# A nanobody against the strand face of a ribosomal subunit interface protein

The target, ribosomal subunit interface protein from Psittacicella (possibly a single domain of it): MALDVVGKAFEVTDAIKSHADKVVGKLSKLKVDLSYNTLALKKDGANYVTEYEVQTNLGRFFARGSATDCYVSITEAVNKIYDQVKKKLDKLQHPNKGKVAA

The starting nanobody: QVQLQESGGGLVQPGGSLRLSCAASGSIEDFSRVGWYRQPPGKQREWVATINENDKINYADSVKGRFAISRDNAKNTVYLQMNDLKPEDTAVYYCNAREFGEESWGQGTQVTVSS

The two are predicted to dock like this:
């Protein structure tokens, strides 16, 4: 898995990269093919902001995390992506879910 | 908000080459990601290539070894050199740039690979 980690005026340390790789690794438990994924970091005032984008066979997914702790902001963004992908997978397994019968 | 405009599309024979350009109305140097997507006829838009602000490049498997993305920050322009073109590369090609909270798309340029 080739995660691309980018810092906006922000040093991406080995510790940060290692944490991002570990948390993103949970996506491997979902039955999707990842073609491209990138995680961007910046500091905005007291908060670290993480944007995480992933290209999959189900389409492109995007989420943002924000926290005073950099590692927490990363985890938040990835968890949101996990939830989005899982919801998409659930829809494909149950294509009539949410339809209203007359 | 940056505006993007693609150029360089056209009709080309299989095995031919084209170079696409994407001119930006503002600085692209600091964007976390700039790149190219394409939409083949009757299909959803698909990712082709990206270059990040540290000049790290990623390609879709279908274009590796044939396409090359680059950028010229002084001209605020992103390029896509397309070599050994195949009929499957026929699509509208879109330039894309993303920076925290903002995403910009070009209008697209048609590439047609046909005898």
């Amino acid at each position: 898995m080739a995660l691309d980690v980018v810092g906006k005026a922000f040093e991406v340390t080995d510790a940060i990269k290692s944490h991002a790789d570990k948390v993103v690794g949970k996506l491997s438990k979902l039955k999707v093919d990842l073609s491209y994924n990138t995680l961007a970091l910046k500091k905005d005032g007291a908060n670290y902001v993480t944007e995480y984008e992933v290209q999959t066979n189900l389409g492109r997914f995007f989420a943002r995390g924000s926290a005073t702790d950099c590692y927490v902001s990363i985890t938040e963004a990835v968890n949101k992506i996990y939830d989005q992908v899982k919801k998409k997978l659930d829809k494909l397994q149950h294509p009539n879910k949410g339809k209203v019968a007359a | 908000q940056v505006q993007l405009q693609e150029s360089g599309g056209g009709l080309v024979q299989p095995g031919g080459s084209l170079r696409l350009s994407c001119a930006a109305s503002g600085s692209i140097e600091d964007f976390s990601r700039v790149g190219w997507y394409r939409q083949p006829p009757g299909k959803q838009r698909e990712w082709v290539a990206t270059i990040n602000e540290n000049d790290k490049i990623n390609y879709a498997d279908s274009v590796k070894g044939r396409f090359a993305i680059s950028r010229d920050n002084a001209k605020n322009t992103v390029y896509l050199q397309m070599n050994d073109l195949k009929p499957e590369d026929t699509a509208v090609y879109y330039c894309n740039a993303r920076e925290f909270g903002e995403e910009s798309w070009g209008q697209g340029t048609q590439v047609t690979v046909s005898s």

The site lies mainly on the target's strands, where Y36, V49 and F62 offer hydrophobic surface among the acidic D4, E51 and E53 and the basic K8, K42 and R60. Numbering is sequential along each chain and follows no antibody scheme. Both chains have an E53.

All structures and changes in binding here are computed, and none has been confirmed by measurement. Each design is made from, and compared with, the best so far, called the incumbent.

## CDR3 and its neighbours

The first design makes F100->N in the binder's CDR3, where the phenyl ring lies against target K8, A40, L41, K42, V49 and E51. All told, the variant is predicted to bind the target more weakly. It has no reliable docked structure, so its contacts are unknown. A small polar amide probably cannot cover the nonpolar surface that the ring does.

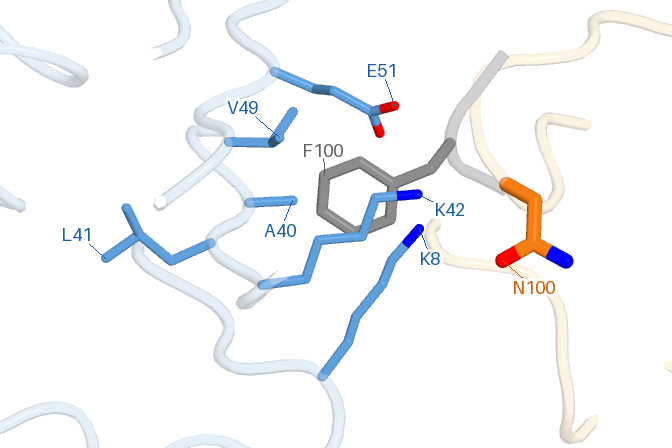
F100->N beside target K8, A40, K42 and V49, with the old side chain gray, the new one orange and target residues blue. Dashes in these pictures mark polar contacts in a single prediction; the text goes by what most predictions agree on, which may be fewer bonds.

Binder R98 forms a salt bridge with target E53 and rests on F62, close to the like-charged R60. The model suggests that R98->N leaves affinity lower than before. The complex cannot be placed with confidence. Asparagine gives up both reach and positive charge, and either may matter here.

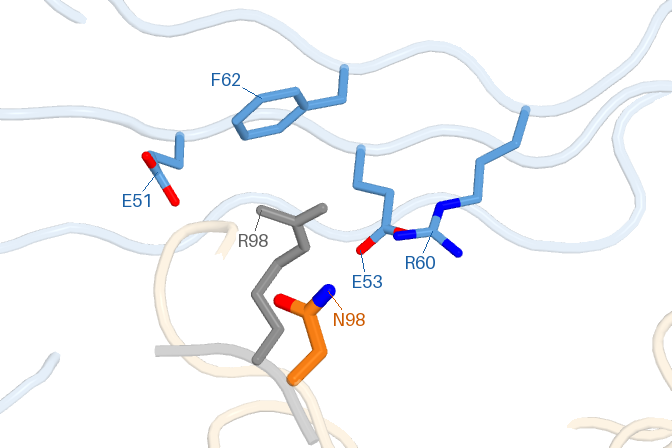
R98->N with target E51, E53, R60 and F62.

F100->V replaces the binder's ring over target A40 and V49 with a branched aliphatic group. Predicted binding after this substitution is weaker, and no dependable pose emerges. Valine is nonpolar but small, which suggests that the patch needs breadth as well as hydrophobicity.

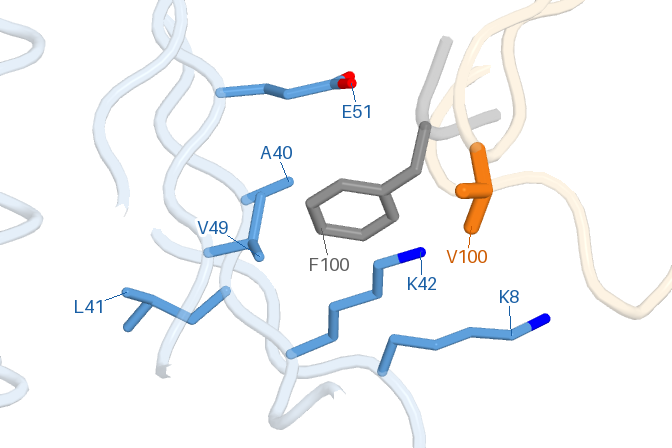
F100->V laid onto the earlier design's pose, with target K8, A40, V49 and E51.

The next design combines N52->V, at a CDR2 residue that hydrogen-bonds to target D4, with R98->S, at the partner of target E53 and F62. Carrying both, the binder is expected to be impaired in binding relative to the incumbent. Its placement is uncertain. Valine has no side-chain hydrogen-bond donor and serine is short and neutral, but their effects cannot be separated.

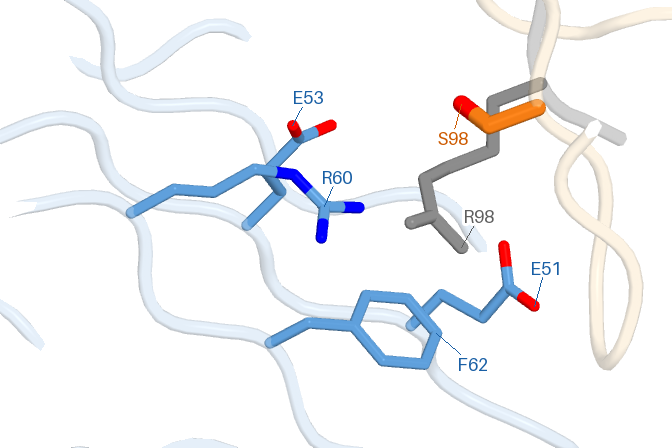
R98->S with target E51, E53, R60 and F62.

R98->K exchanges the binder's arginine at target E53 and F62 for lysine. All told, the variant is predicted to bind about as well as the incumbent, which stays in place. K98 still touches both residues, though without the salt bridge. A long, positive side chain may therefore matter more than that exact bond.

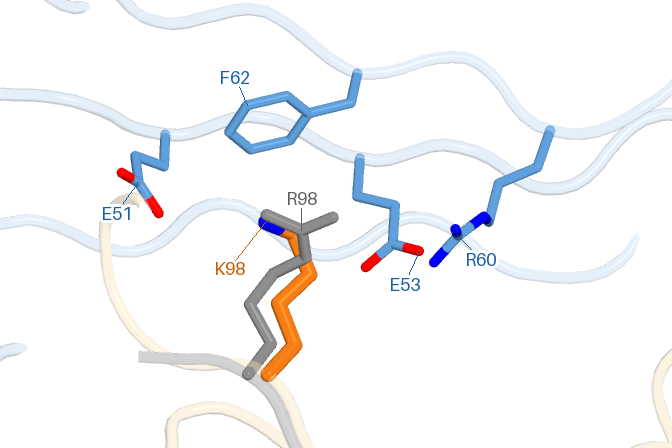
R98->K with target E51, E53, R60 and F62.

G101->R and E103->D come together. Binder G101 hydrogen-bonds through its backbone to target E51, while E103 forms a salt bridge with target R60 and sits near target E53. The model suggests that the pair lowers affinity, and it offers no trustworthy arrangement. Arginine might restrict a backbone shape that glycine allows, or aspartate might fall short of R60; neither is tested alone.

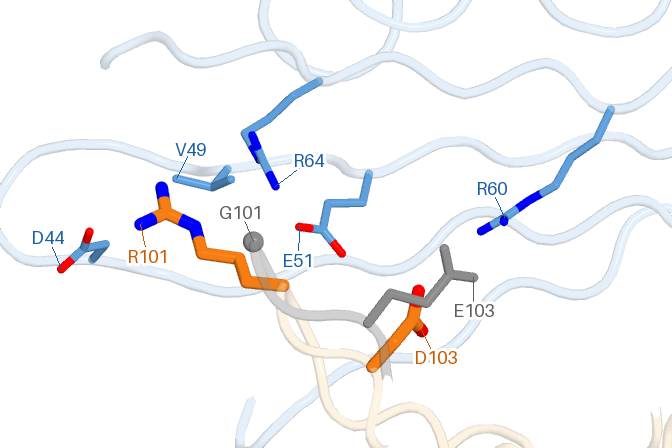
G101->R and E103->D with target V49, E51, R60 and R64.

## CDR2 and the middle of the sheet

N52->T alters the binder residue that hydrogen-bonds to target D4. Computed binding after the substitution is stronger, and this design becomes the incumbent. T52 keeps the hydrogen bond and also nestles against D4. Elsewhere, binder Y37 gains a hydrogen bond to target R60 and binder N54 one to the backbone of target V5, while binder R33 loses contact with target Y36. A compact donor probably lets CDR2 settle closer to the strand.

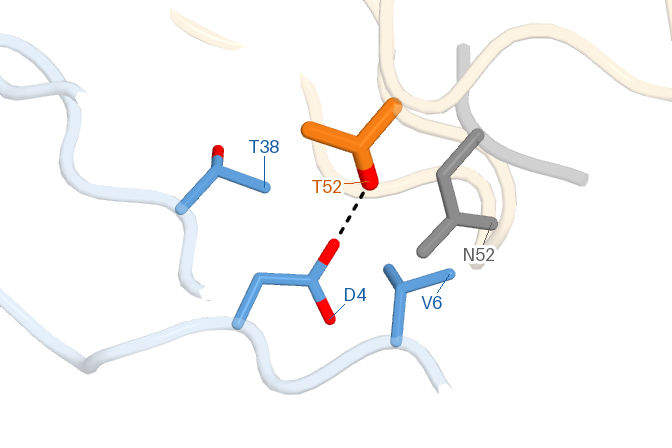
N52->T with target D4, V6 and T38.

In the binder's CDR1, R33->I replaces an arginine that forms a salt bridge with target E53 near target R60. Carrying it, the binder is predicted to be impaired relative to the incumbent. I33 touches target T38 and E53, but binder Y37 loses a hydrogen bond to target Y36, and binder R98 leaves target F62. Nonpolar contact seems a poor substitute for pairing with the carboxylate.

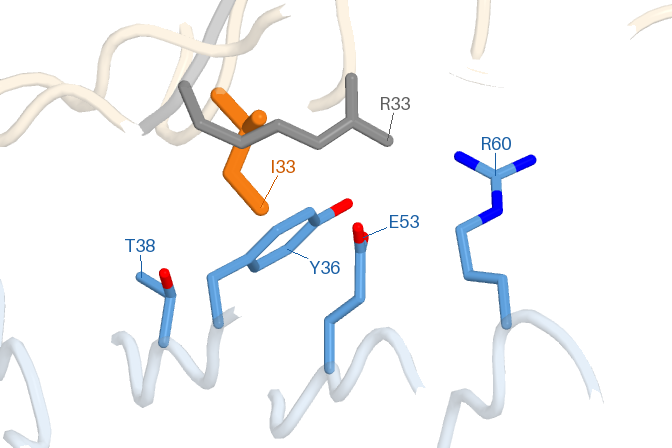
R33->I with target Y36, T38, E53 and R60.

The following design joins N58->K, at a binder residue lying against target Y36, to F100->L, at the ring that spans target K8, A40 and V49. All told, the variant is expected to bind far more weakly. No credible complex results. Losing the flat ring would fit the other replacements at 100, but the added lysine may share responsibility.

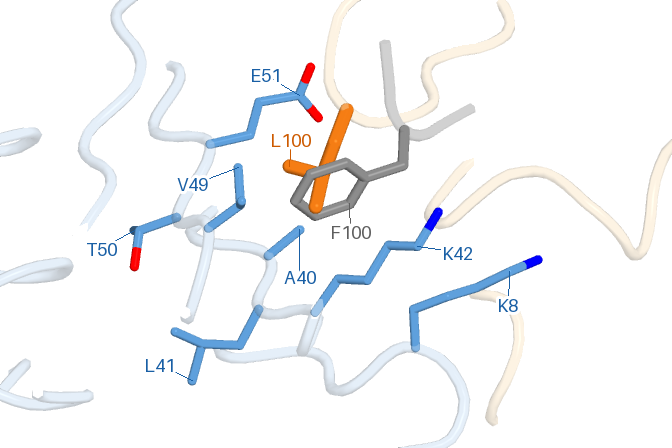
F100->L with target K8, A40, K42, V49 and E51.

Binder N96 only grazes target R60. The model suggests that N96->E leaves affinity far lower than before. The binding mode is unresolved, so contacts do not explain the result. One possibility is that the carboxylate is partly buried without a well-placed partner; an opposite charge nearby does not guarantee a salt bridge.

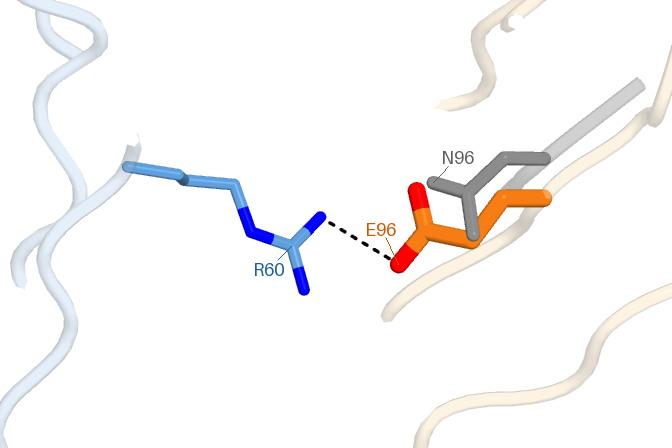
N96->E with target R60.

T52->H puts a ring where the binder's threonine touches and hydrogen-bonds to target D4. Predicted binding after the substitution is weaker. H52 meets target V6 and T38 instead. Binder K56 picks up a salt bridge with D4, but binder E53 loses target V6 and binder Y37 its bond to target Y36. The imidazole is probably too bulky to take over threonine's role.

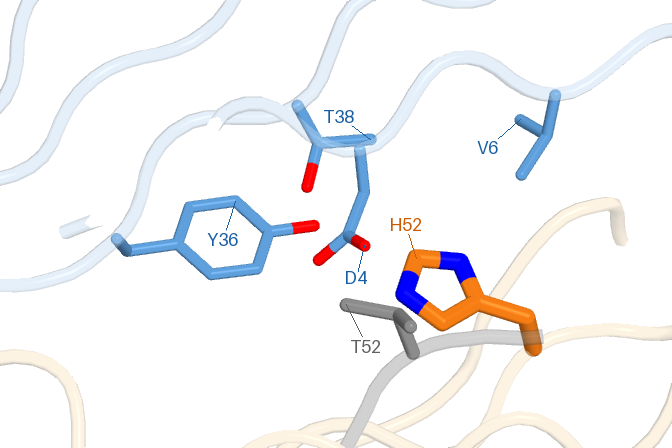
T52->H with target D4, V6, Y36 and T38.

R33->Q swaps the binder arginine paired with target E53 for a neutral amide. Carrying it, the binder is computed to be severely impaired relative to the incumbent. Its position on the target is unclear. With both a polar and a nonpolar replacement faring worse, the positive charge looks important, despite the nearby target R60.

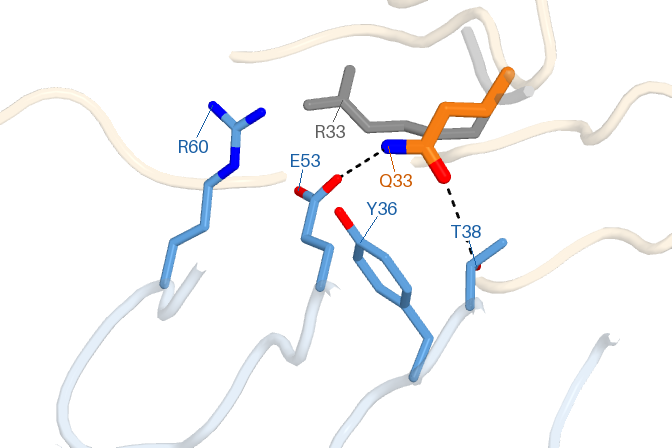
R33->Q with target Y36, T38, E53 and R60.

## CDR1 and the target's N-terminal strand

V34->M changes a binder residue with no lasting target contact, and K56->R, made alongside it, changes one that leans on target D4. All told, the variant is predicted to bind more strongly, and it becomes the incumbent with both substitutions. R56 adds a salt bridge with D4, while M34 stays out of the interface. Binder R33 regains target Y36, and binder N96 hydrogen-bonds to target R60. The guanidinium may suit D4 better, or methionine may adjust the binder's internal packing; the credit cannot be assigned.

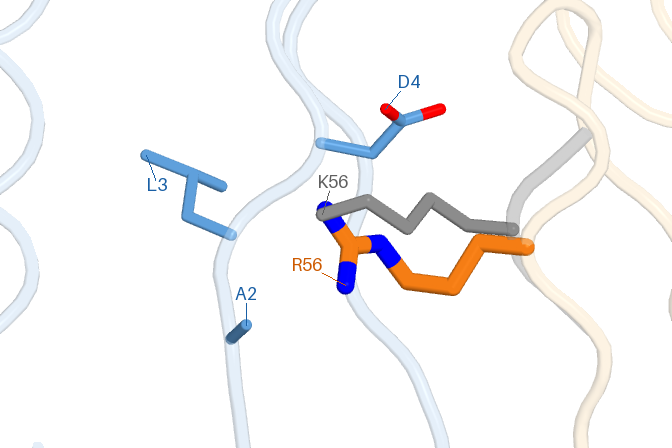
K56->R with target A2, L3 and D4.

Binder S32 just brushes target K8. The model suggests that S32->W leaves affinity far higher than before, making this the incumbent. The indole lies across target T38, A40, E51 and E53 and hydrogen-bonds to E51. It probably fills space that serine leaves open while supplying a donor to the acid.

The surroundings shift too. Binder E29 replaces D30 in the backbone hydrogen bond to target K8, which binder E53 now also touches. Binder Y37 loses its bond to target Y36, and binder R56 trades its salt bridge for a hydrogen bond to the backbone of target A2.

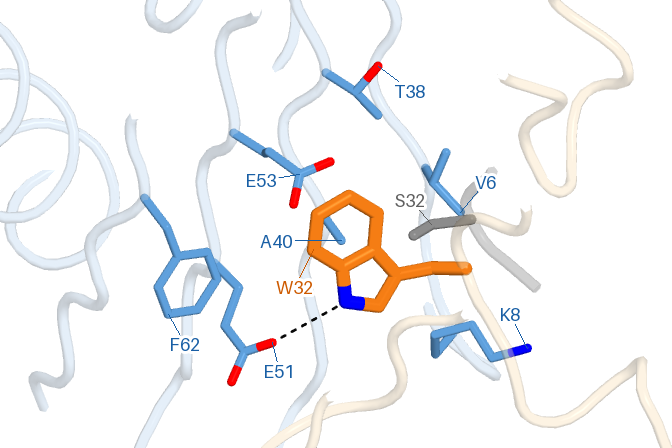
S32->W with target K8, T38, A40, E51 and E53.

## CDR3 beside target E53 and F62

R98->K returns, now with E99->H. Binder R98 pairs with target E53 and rests on F62, whereas E99 makes only glancing contact with target E51. Binding after the two substitutions is predicted to be weaker. K98 touches the same two residues without a salt bridge, H99 remains peripheral, and binder Y37 loses its hydrogen bond to target R60. Lysine's earlier neutral result casts suspicion on histidine, but the binder has since changed, so either could be responsible.

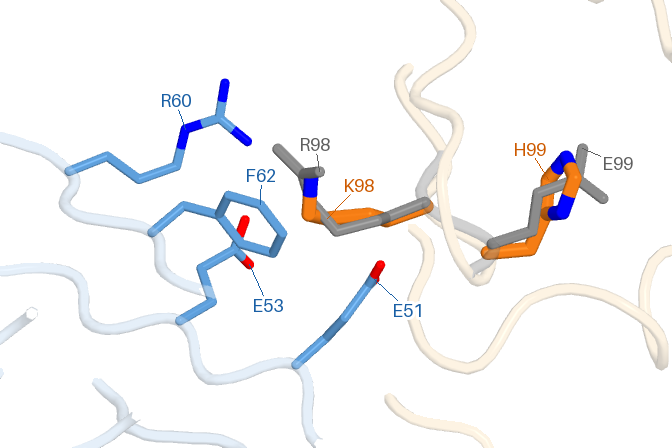
R98->K and E99->H with target E51, E53, R60 and F62.

R98->Y offers an aromatic ring in place of the binder arginine at target E53 and F62. Carrying it, the binder is expected to be greatly impaired relative to the incumbent. Y98 touches target E53, R60 and F62 and hydrogen-bonds to R60, yet the salt bridge is gone, as are binder Y37's bond to R60 and binder N54's packing against target D4. As with asparagine, the missing positive charge is a likely cause.

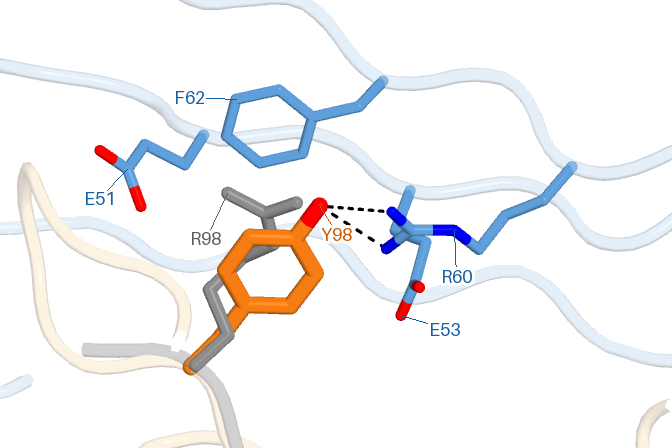
R98->Y with target E51, E53, R60 and F62.

## What the target wants

The best design carries S32->W, V34->M, N52->T and K56->R. It is predicted to bind far more strongly than the start, with a confidently modelled interface.

Its sequence: QVQLQESGGGLVQPGGSLRLSCAASGSIEDFWRMGWYRQPPGKQREWVATITENDRINYADSVKGRFAISRDNAKNTVYLQMNDLKPEDTAVYYCNAREFGEESWGQGTQVTVSS

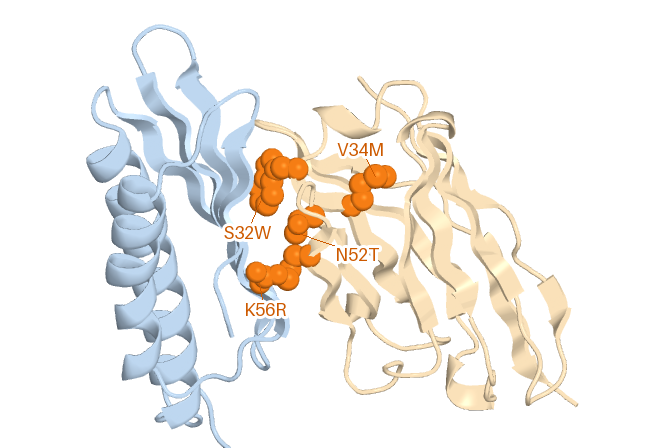
The final complex, with the target pale blue, the binder pale orange and side chains that differ from the start as orange spheres.

The predictions favor broad aromatic side chains on the sheet: binder W32 over target T38 and A40, donating a hydrogen bond to E51, and binder F100 over the neighbouring patch around V49. They favor long, positive side chains facing target E53, with arginine at binder 33 and 98; lysine at 98 is tolerated in the starting design. At target D4 they favor a compact donor, binder T52, with N54 and R56 alongside, though R56 is tested only with M34.

Binder W47, T50 and N58 cover target Y36, binder Y37 and E103 engage target R60, and the G101 backbone bonds to target E51, but none of these binder positions is varied alone. The predictions disfavor shrinking F100, neutralizing R33 or R98, placing histidine at 52 and putting glutamate at 96, even where the replacement makes new contacts.